The target is a winged helix DNA-binding domain-containing protein.

Target sequence: MPELPELNPVIHGKLRLALLSLLSGVDEAEFTWLRSRTGSTDGNLGAQLMKLEEAGYVTVEKRFVQRKPQTLYRMTEAGRAALTEYVQALKQLLGGAIVS

Starting nanobody, numbered sequentially along the chain: QVKLEESGGGLVQAGGSLRLSCAASGSTSSIYVMGWFRQAPGKEREFVADISWSDGSTYYADSVKGRFTIYRDNYKNTVYLQMNSLKPEDTAVYYCNAILLPLYDLYWGQGTQVTVSS

Predicted starting complex, target first:
Amino acid sequence: MPELPELNPVIHGKLRLALLSLLSGVDEAEFTWLRSRTGSTDGNLGAQLMKLEEAGYVTVEKRFVQRKPQTLYRMTEAGRAALTEYVQALKQLLGGAIVS
Amino acid sequence: QVKLEESGGGLVQAGGSLRLSCAASGSTSSIYVMGWFRQAPGKEREFVADISWSDGSTYYADSVKGRFTIYRDNYKNTVYLQMNSLKPEDTAVYYCNAILLPLYDLYWGQGTQVTVSS
Repeated sequence: MPELPELNPVIHGKLRLALLSLLSGVDEAEFTWLRSRTGSTDGNLGAQLMKLEEAGYVTVEKRFVQRKPQTLYRMTEAGRAALTEYVQALKQLLGGAIVS
Repeated sequence: QVKLEESGGGLVQAGGSLRLSCAASGSTSSIYVMGWFRQAPGKEREFVADISWSDGSTYYADSVKGRFTIYRDNYKNTVYLQMNSLKPEDTAVYYCNAILLPLYDLYWGQGTQVTVSS
């Protein structure tokens, strides 16, 4: 009987996994920085960030600093935990196949 | 700050065509990008196409390249999606979206159903 771990479907997406990985390495990121790192279109990037926000894995802060607009994305504690669980599940799925 | 209303969905046979429209109202001068996503039953919402309001650049998902065309009208408040050579796998609710500057606020329409029969 195969014991296949479930991969979190919110995280198991090409762009959303890349976004969480990038956000895990910084305190916060702007929309344009995330776009440049992922090479995504503006529309798709916006939609995927919203999906991560709806899942509680990312927060967005929109503010004006000295009259300059700023939109900042951050991974939440829940997002970091979910990414960690995802990596553990992926390792279990791939454990015998790529460890050698 | 904007309201998006889709129209043009319906039932069509495979190989047929439909044109979707999305009219924006409200704070439309702030629109940065408009585009289309779709969601089939039991699947996540996926990107279809978008168009930049600044320079008119267009981008398409691989699954629709060569069949779908996104464009905007002369008034810059409406985006269209011309869908040709439709396949049953194109069946979904199609959502218009917009991103507004300066804060990258994201807005969605209510969706319009497209059903492609074999």

Every structure and outcome here is computed rather than measured, with each effect drawn from a comparison of predicted interfaces.

Consider Pro102Tyr, which replaces a proline in the binder's CDR3 loop that rests on the target's Phe64 and Pro69. Does it raise, lower or preserve binding? It lowers predicted binding sharply, and the starting nanobody remains the working design. The variant cannot be placed reliably on the target. Proline's rigid ring may shape the loop, or tyrosine may be too bulky.

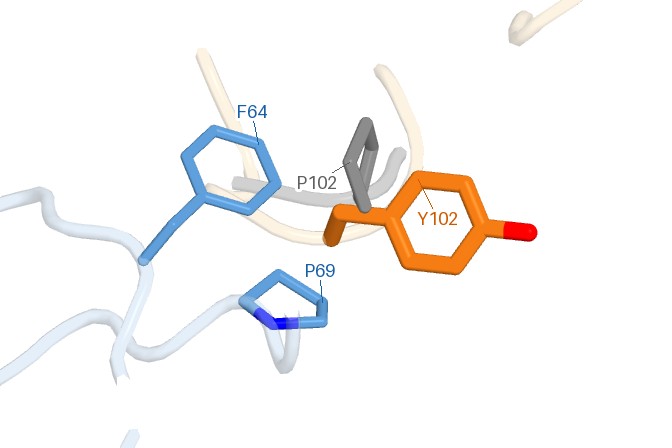
Pro102Tyr laid onto the earlier pose, with the old side chain gray, the new one orange and the target's Phe64 and Pro69 blue. Only one of the repeated predictions is pictured each time, with dashes for its possible hydrogen bonds; the text counts only contacts that most of the models share.

In CDR2, the binder's Asp50 hydrogen-bonds to the target's Thr41 and Gly43 backbone. Is Asp50Glu likely to gain or lose affinity? It is predicted to gain a great deal, and becomes the working design. Glutamate keeps both bonds and adds one to the backbone of target Asp42. Its extra carbon probably provides the reach, outweighing repulsion between the two acids.

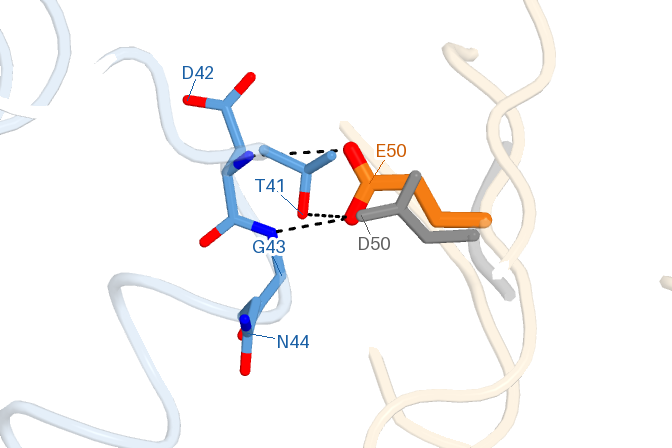
Asp50Glu beside the target's Thr41, Asp42 and Gly43.

Glu50Arg + Leu106Arg replaces that hydrogen-bonding glutamate and a CDR3 leucine lying against target Met50. Is it predicted to strengthen or weaken binding? To weaken it greatly, with no dependable binding arrangement. Reversing a charge beside backbone NH groups could be responsible, as could putting a charge on a greasy contact.

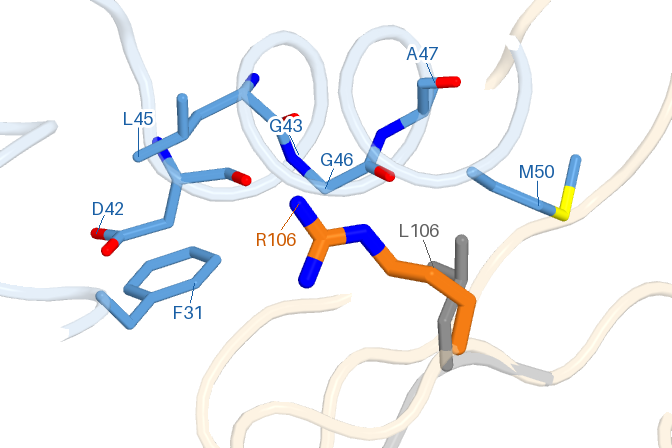
Leu106Arg laid onto the earlier pose, near the target's Ala47 and Met50.

Glu50Leu + Leu103Phe changes the same glutamate and a CDR3 leucine that touches the target's Lys62, Phe64 and Pro69, with a backbone hydrogen bond to Thr71. Is it an upgrade? No, a large predicted downgrade, with its placement uncertain. Leucine cannot make glutamate's side-chain hydrogen bonds, though this step alone cannot separate the two substitutions.

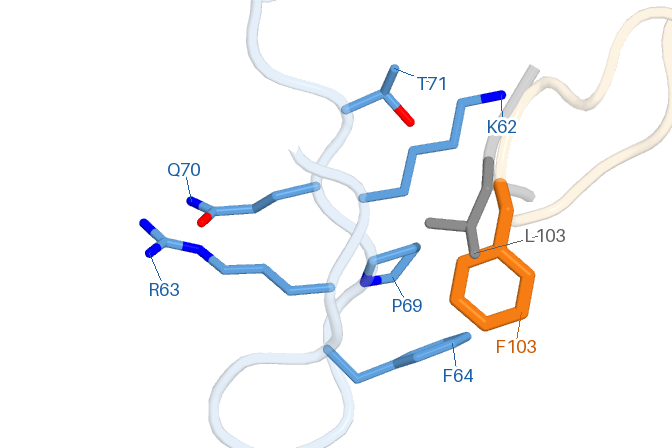
Leu103Phe superimposed on the earlier pose, among the target's Lys62, Phe64 and Pro69.

Gly56Asp + Leu103Phe pairs the same CDR3 substitution with one at a CDR2 glycine that has no lasting target contact. Does it help or hurt? It helps predicted binding, and both substitutions are carried forward. The binder's Phe103 keeps leucine's contacts and adds the target's Arg63 and Gln70, although a few contacts elsewhere lapse, including the bond from binder Glu50 to target Thr41. The broader ring plausibly explains the gain, but Gly56Asp may contribute. Glu50Leu now looks like the previous step's problem.

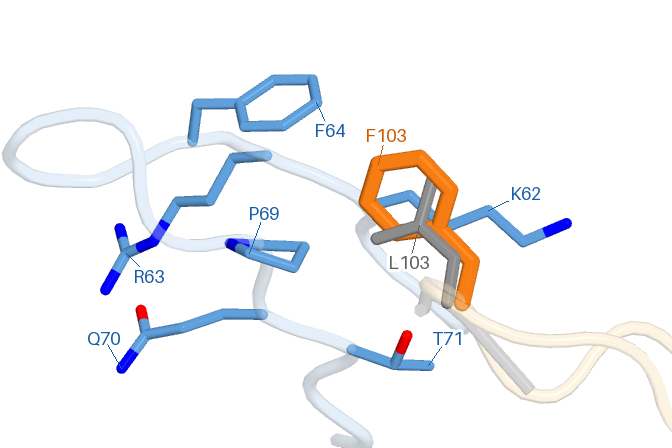
Leu103Phe with the target's Lys62, Arg63, Phe64, Pro69 and Gln70.

Consider Asn97Ser + Ile99His + Tyr104Phe, all in CDR3. Asn97 grazes target Gly43, Ile99 leans on target Asp42, and Tyr104 covers the target's Phe31 and Thr32. Does binding rise, fall or hold? It is predicted to fall steeply. The binder's Phe104 keeps its partners and His99 bonds to the target's Asp42 backbone, but Ser97 makes no stable contact and binder Tyr32 loses its bond to target Arg35. These mixed changes do not clearly explain so large a drop.

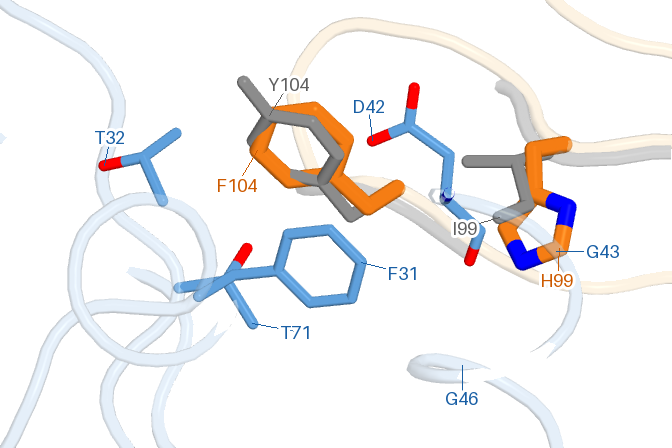
Tyr104Phe and Ile99His near the target's Phe31, Thr32, Asp42 and Gly43.

The binder's Tyr32, in CDR1, hydrogen-bonds to the target's Arg35 and Asp42. Its Ser52, in CDR2, has no regular partner, and its Asn97 brushes target Gly43. Is Tyr32Asp + Ser52Arg + Asn97Asp likely to gain or lose affinity? It is expected to gain, and all three join the working design. The new Arg52 forms a salt bridge with target Asp42, Asp97 still only brushes the surface, and binder Glu50 recovers its bond to target Thr41. The bridge and restored bond may outweigh losing tyrosine's bonds and placing like charges together, with Asp32 near target Asp42 and Arg52 near target Arg35.

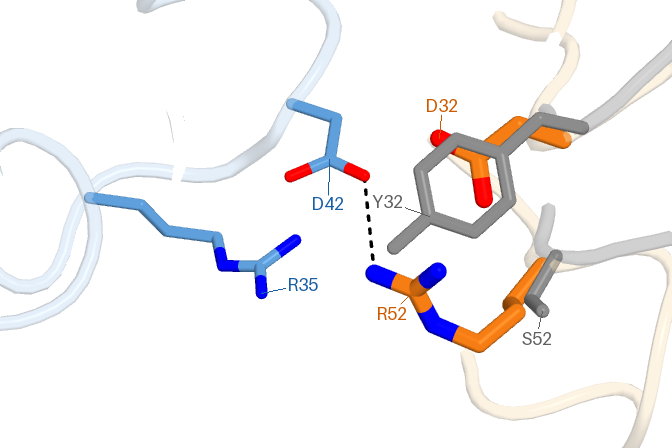
Tyr32Asp and Ser52Arg beside the target's Arg35 and Asp42.

Phe103Tyr adds a hydroxyl to the ring spanning the target's Lys62, Arg63, Phe64, Pro69 and Gln70. Is it predicted to strengthen or weaken binding? Neither, so phenylalanine stays. Tyrosine keeps the backbone bond to target Thr71 but lets go of Arg63 and Phe64, suggesting that an aromatic ring can serve here without those contacts.

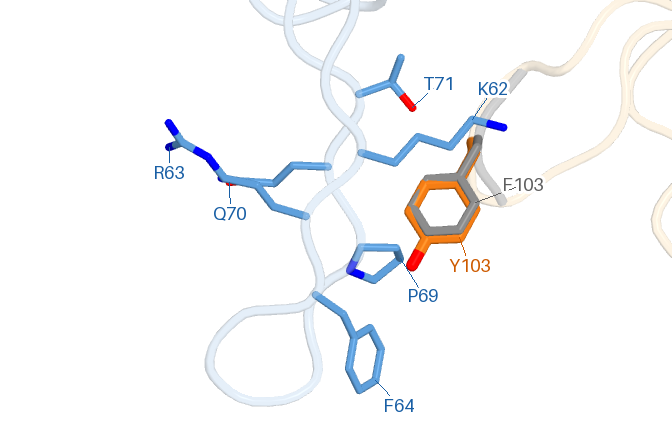
Phe103Tyr among the target's Lys62, Phe64, Pro69 and Gln70.

Asp32His + Val33Tyr + Phe103Asp alters two CDR1 residues next to target Asp42, plus the ring lying across target Pro69. Is it an upgrade? No, a severe predicted downgrade, and no convincing complex forms. Trading a broad ring for a small acid probably sacrifices packing, while the larger CDR1 side chains may crowd the interface.

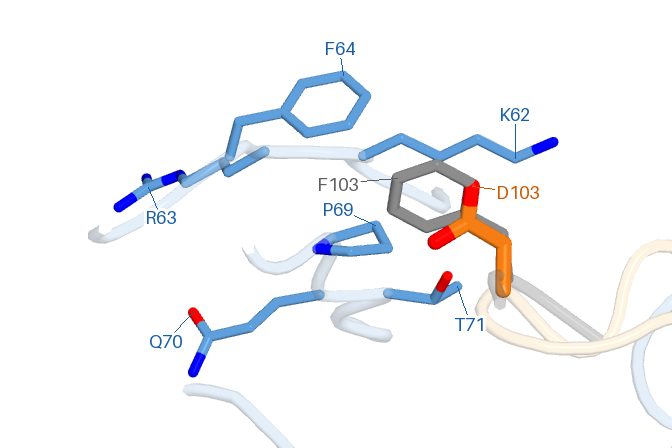
Phe103Asp with the target's Lys62, Arg63, Phe64 and Pro69.

The binder's Tyr59, in CDR2, rests on target Thr41, its Asp97 skims target Gly43, and its Tyr104 meets the target's Phe31 and Thr32. Does Tyr59Lys + Asp97Lys + Tyr104Leu help or hurt? It badly hurts predicted binding, leaving the nanobody's position unresolved. Losing two aromatic rings and adding positive charge are both plausible causes.

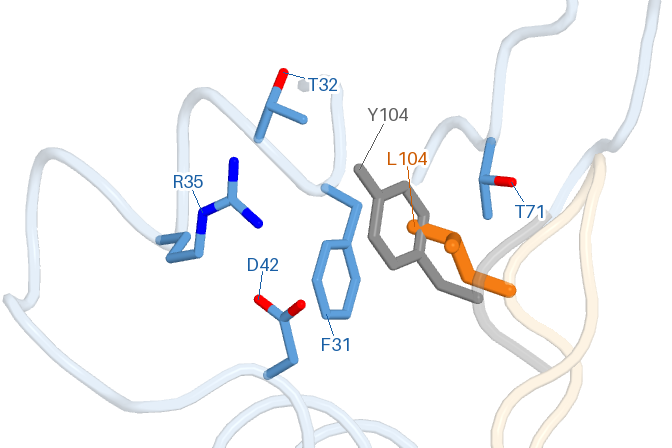
Tyr104Leu near the target's Phe31, Thr32 and Arg35.

Consider Arg52Asn + Ile99His + Leu106Tyr. The binder's Arg52 pairs with target Asp42, its Ile99 touches the target's Asp42 and Gly43, and its Leu106 sits on the target's Ala47 and Met50. Does this raise, lower or preserve binding? It greatly lowers modelled binding, and no trustworthy pose emerges. Asparagine cannot form the salt bridge, and the new rings may fit poorly against the target's helix.

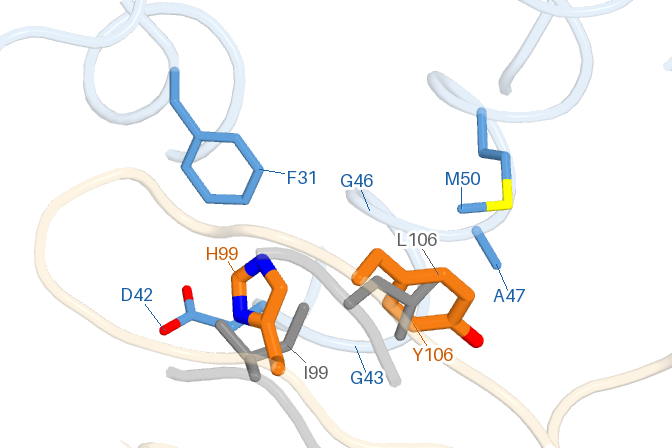
Leu106Tyr and Ile99His by the target's Asp42, Gly43, Ala47 and Met50.

Tyr104Arg replaces only the ring against the target's Phe31 and Thr32. Is it likely to gain or lose affinity? It is predicted to lose. Arginine keeps Phe31 and forms a salt bridge with target Asp42, but leaves Thr32 and approaches the positive target Arg35. Binder Glu50 also loses its bond to target Thr41. The new bridge apparently cannot cover those costs.

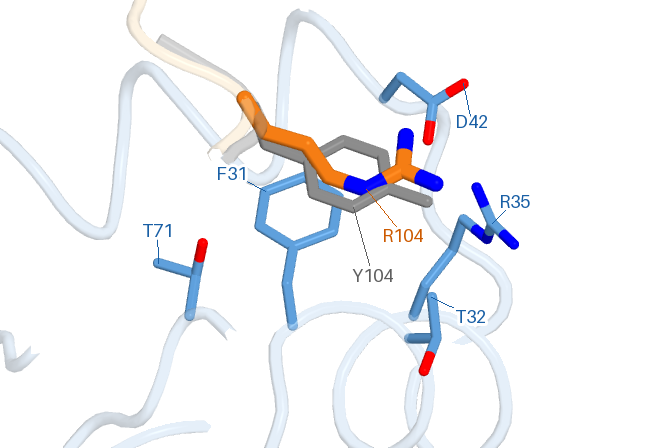
Tyr104Arg among the target's Phe31, Thr32, Arg35 and Asp42.

Pro102Leu + Leu106Ile changes the binder's proline on target Pro69 and its leucine on the target's Ala47 and Met50. Is it predicted to strengthen or weaken binding? To weaken it substantially. Both new residues keep the same partners, so contacts do not explain the result. A looser loop or isoleucine's branching near the backbone might matter.

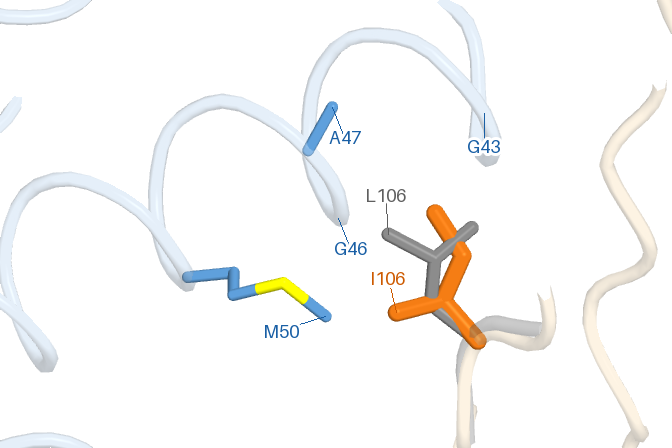
Leu106Ile beside the target's Gly46, Ala47 and Met50.

Ile99Val + Tyr104Phe + Leu106Arg changes three CDR3 residues, which touch the target at Asp42 and Gly43, Phe31 and Thr32, and Ala47 and Met50 respectively. Is it an upgrade? No, a major computed downgrade, without a reliable docking position. Arginine on a hydrophobic patch is the natural suspect, but it is not tested alone.

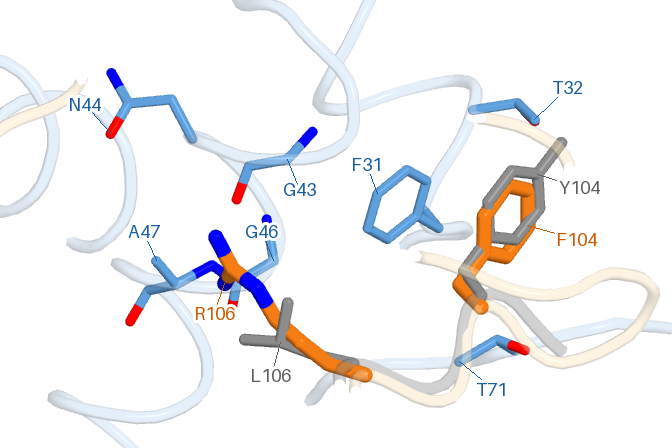
Tyr104Phe and Leu106Arg laid onto the earlier pose, near the target's Phe31, Thr32 and Ala47.

The binder's Phe103 lies across the target's strands and bonds through its backbone to target Thr71, while its Asp105 forms a salt bridge with target Lys62. Does Phe103Pro + Asp105Leu help or hurt? It hurts predicted binding severely, and the complex is poorly defined. Proline lacks both an aromatic ring and a backbone NH, and leucine has no charge, so several interactions probably fail together.

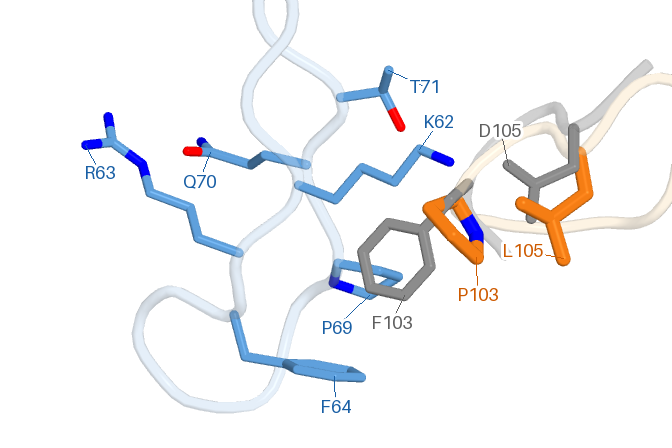
Phe103Pro and Asp105Leu overlaid on the earlier pose, by the target's Lys62, Pro69 and Thr71.

Consider Pro102Ile, at the binder proline touching target Pro69. Does it raise, lower or preserve binding? It lowers predicted binding. Isoleucine keeps that contact, but binder Glu50 loses its bond to target Thr41. Alongside the tyrosine and leucine variants, this suggests that proline contributes loop shape as well as packing.

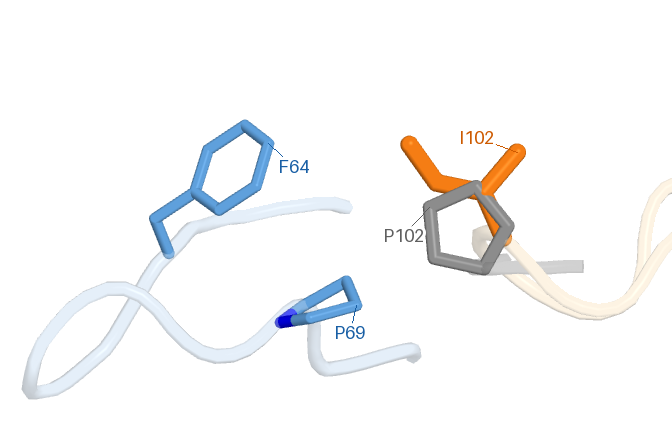
Pro102Ile next to the target's Phe64 and Pro69.

Phe103Tyr + Tyr104Phe swaps the binder's neighboring rings, one on the patch around target Pro69, the other on the target's Phe31 and Thr32. Is it likely to gain or lose affinity? Neither, as predicted affinity roughly holds, and the working design stands. Tyr103 again releases the target's Arg63 and Phe64, while Phe104 keeps its partners. The hydroxyl at binder position 104 seems dispensable, which shifts suspicion to the substitutions that accompanied Tyr104Phe earlier.

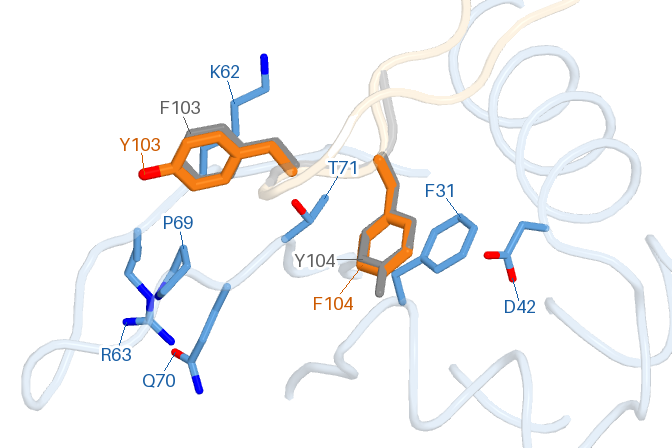
Phe103Tyr and Tyr104Phe with the target's Phe31, Lys62 and Pro69.

Phe103Gln + Tyr104Asn puts polar amides in place of the rings on those same two patches. Is it predicted to strengthen or weaken binding? To weaken it drastically, with no settled pose. The amides probably offer too little nonpolar surface and are costly to pull out of water.

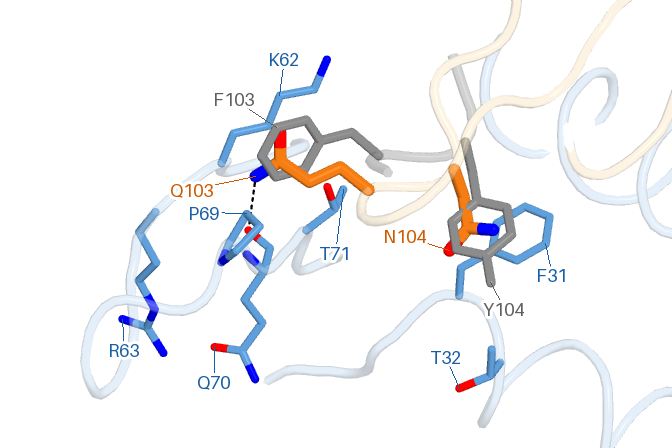
Phe103Gln and Tyr104Asn near the target's Phe31, Thr32, Lys62 and Pro69.

Ile99His + Tyr104Lys replaces the isoleucine on the target's Asp42 and Gly43 and the tyrosine on its Phe31 and Thr32. Is it an upgrade? No, a large predicted downgrade. Histidine retains only Gly43. Lysine behaves like the earlier arginine, pairing with target Asp42 while leaving Thr32 and nearing target Arg35. Either substitution could be costly, and every variant containing Ile99His fares badly.

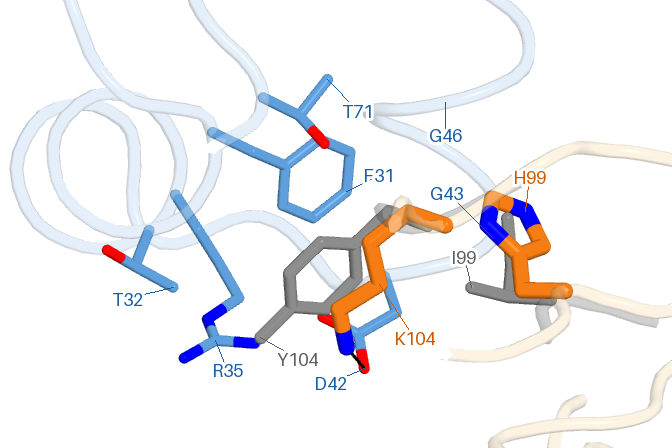
Tyr104Lys and Ile99His among the target's Phe31, Arg35, Asp42 and Gly43.

The best design overall carries Tyr32Asp + Asp50Glu + Ser52Arg + Gly56Asp + Asn97Asp + Leu103Phe. It has a confidently modelled interface and is predicted to bind far better than the starting nanobody.

Final sequence: QVKLEESGGGLVQAGGSLRLSCAASGSTSSIDVMGWFRQAPGKEREFVAEIRWSDDSTYYADSVKGRFTIYRDNYKNTVYLQMNSLKPEDTAVYYCDAILLPFYDLYWGQGTQVTVSS

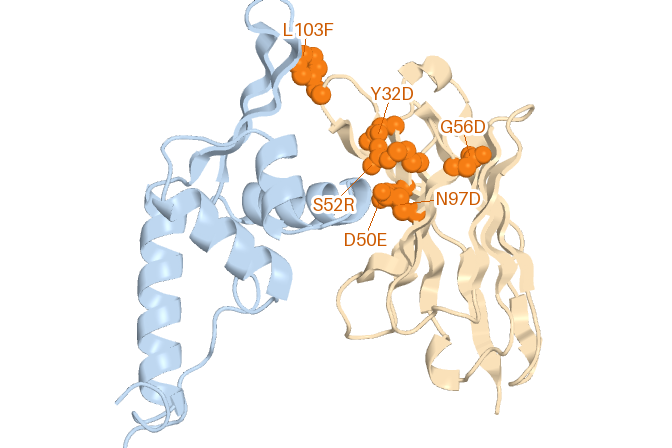
The whole final complex, with the target pale blue, the binder pale orange and the substituted side chains as orange spheres.

So what does this target want? The predictions favor glutamate at binder position 50, long enough to hydrogen-bond along the target's Thr41, Asp42 and Gly43. Asp50Glu is the only substitution shown to improve predicted binding on its own. Arginine at binder position 52 supplies a salt bridge to target Asp42, though its benefit cannot be separated from the aspartates introduced with it.

In CDR3, the predictions favor proline at 102 and aromatic rings at 103 and 104, where phenylalanine and tyrosine perform about equally. They also favor keeping the binder's Ile99 and Leu106 against the target helix and its Asp105 opposite target Lys62, although that evidence comes from combined substitutions. The nanobody's framework contributes untested contacts too: Phe37, Phe47 and Trp108 lie against the helix, and Glu44 pairs with the target's Arg16 and Lys51.

The predictions argue against replacing the binder's Pro102 or trading its two CDR3 rings for small, polar or charged side chains. Less directly, they disfavor leucine or arginine at 50, histidine at 99 and any of the tested replacements at 106. A positive charge at 104 is best avoided even though it gains a salt bridge, since that position appears better served by a ring against the target's Phe31 and Thr32.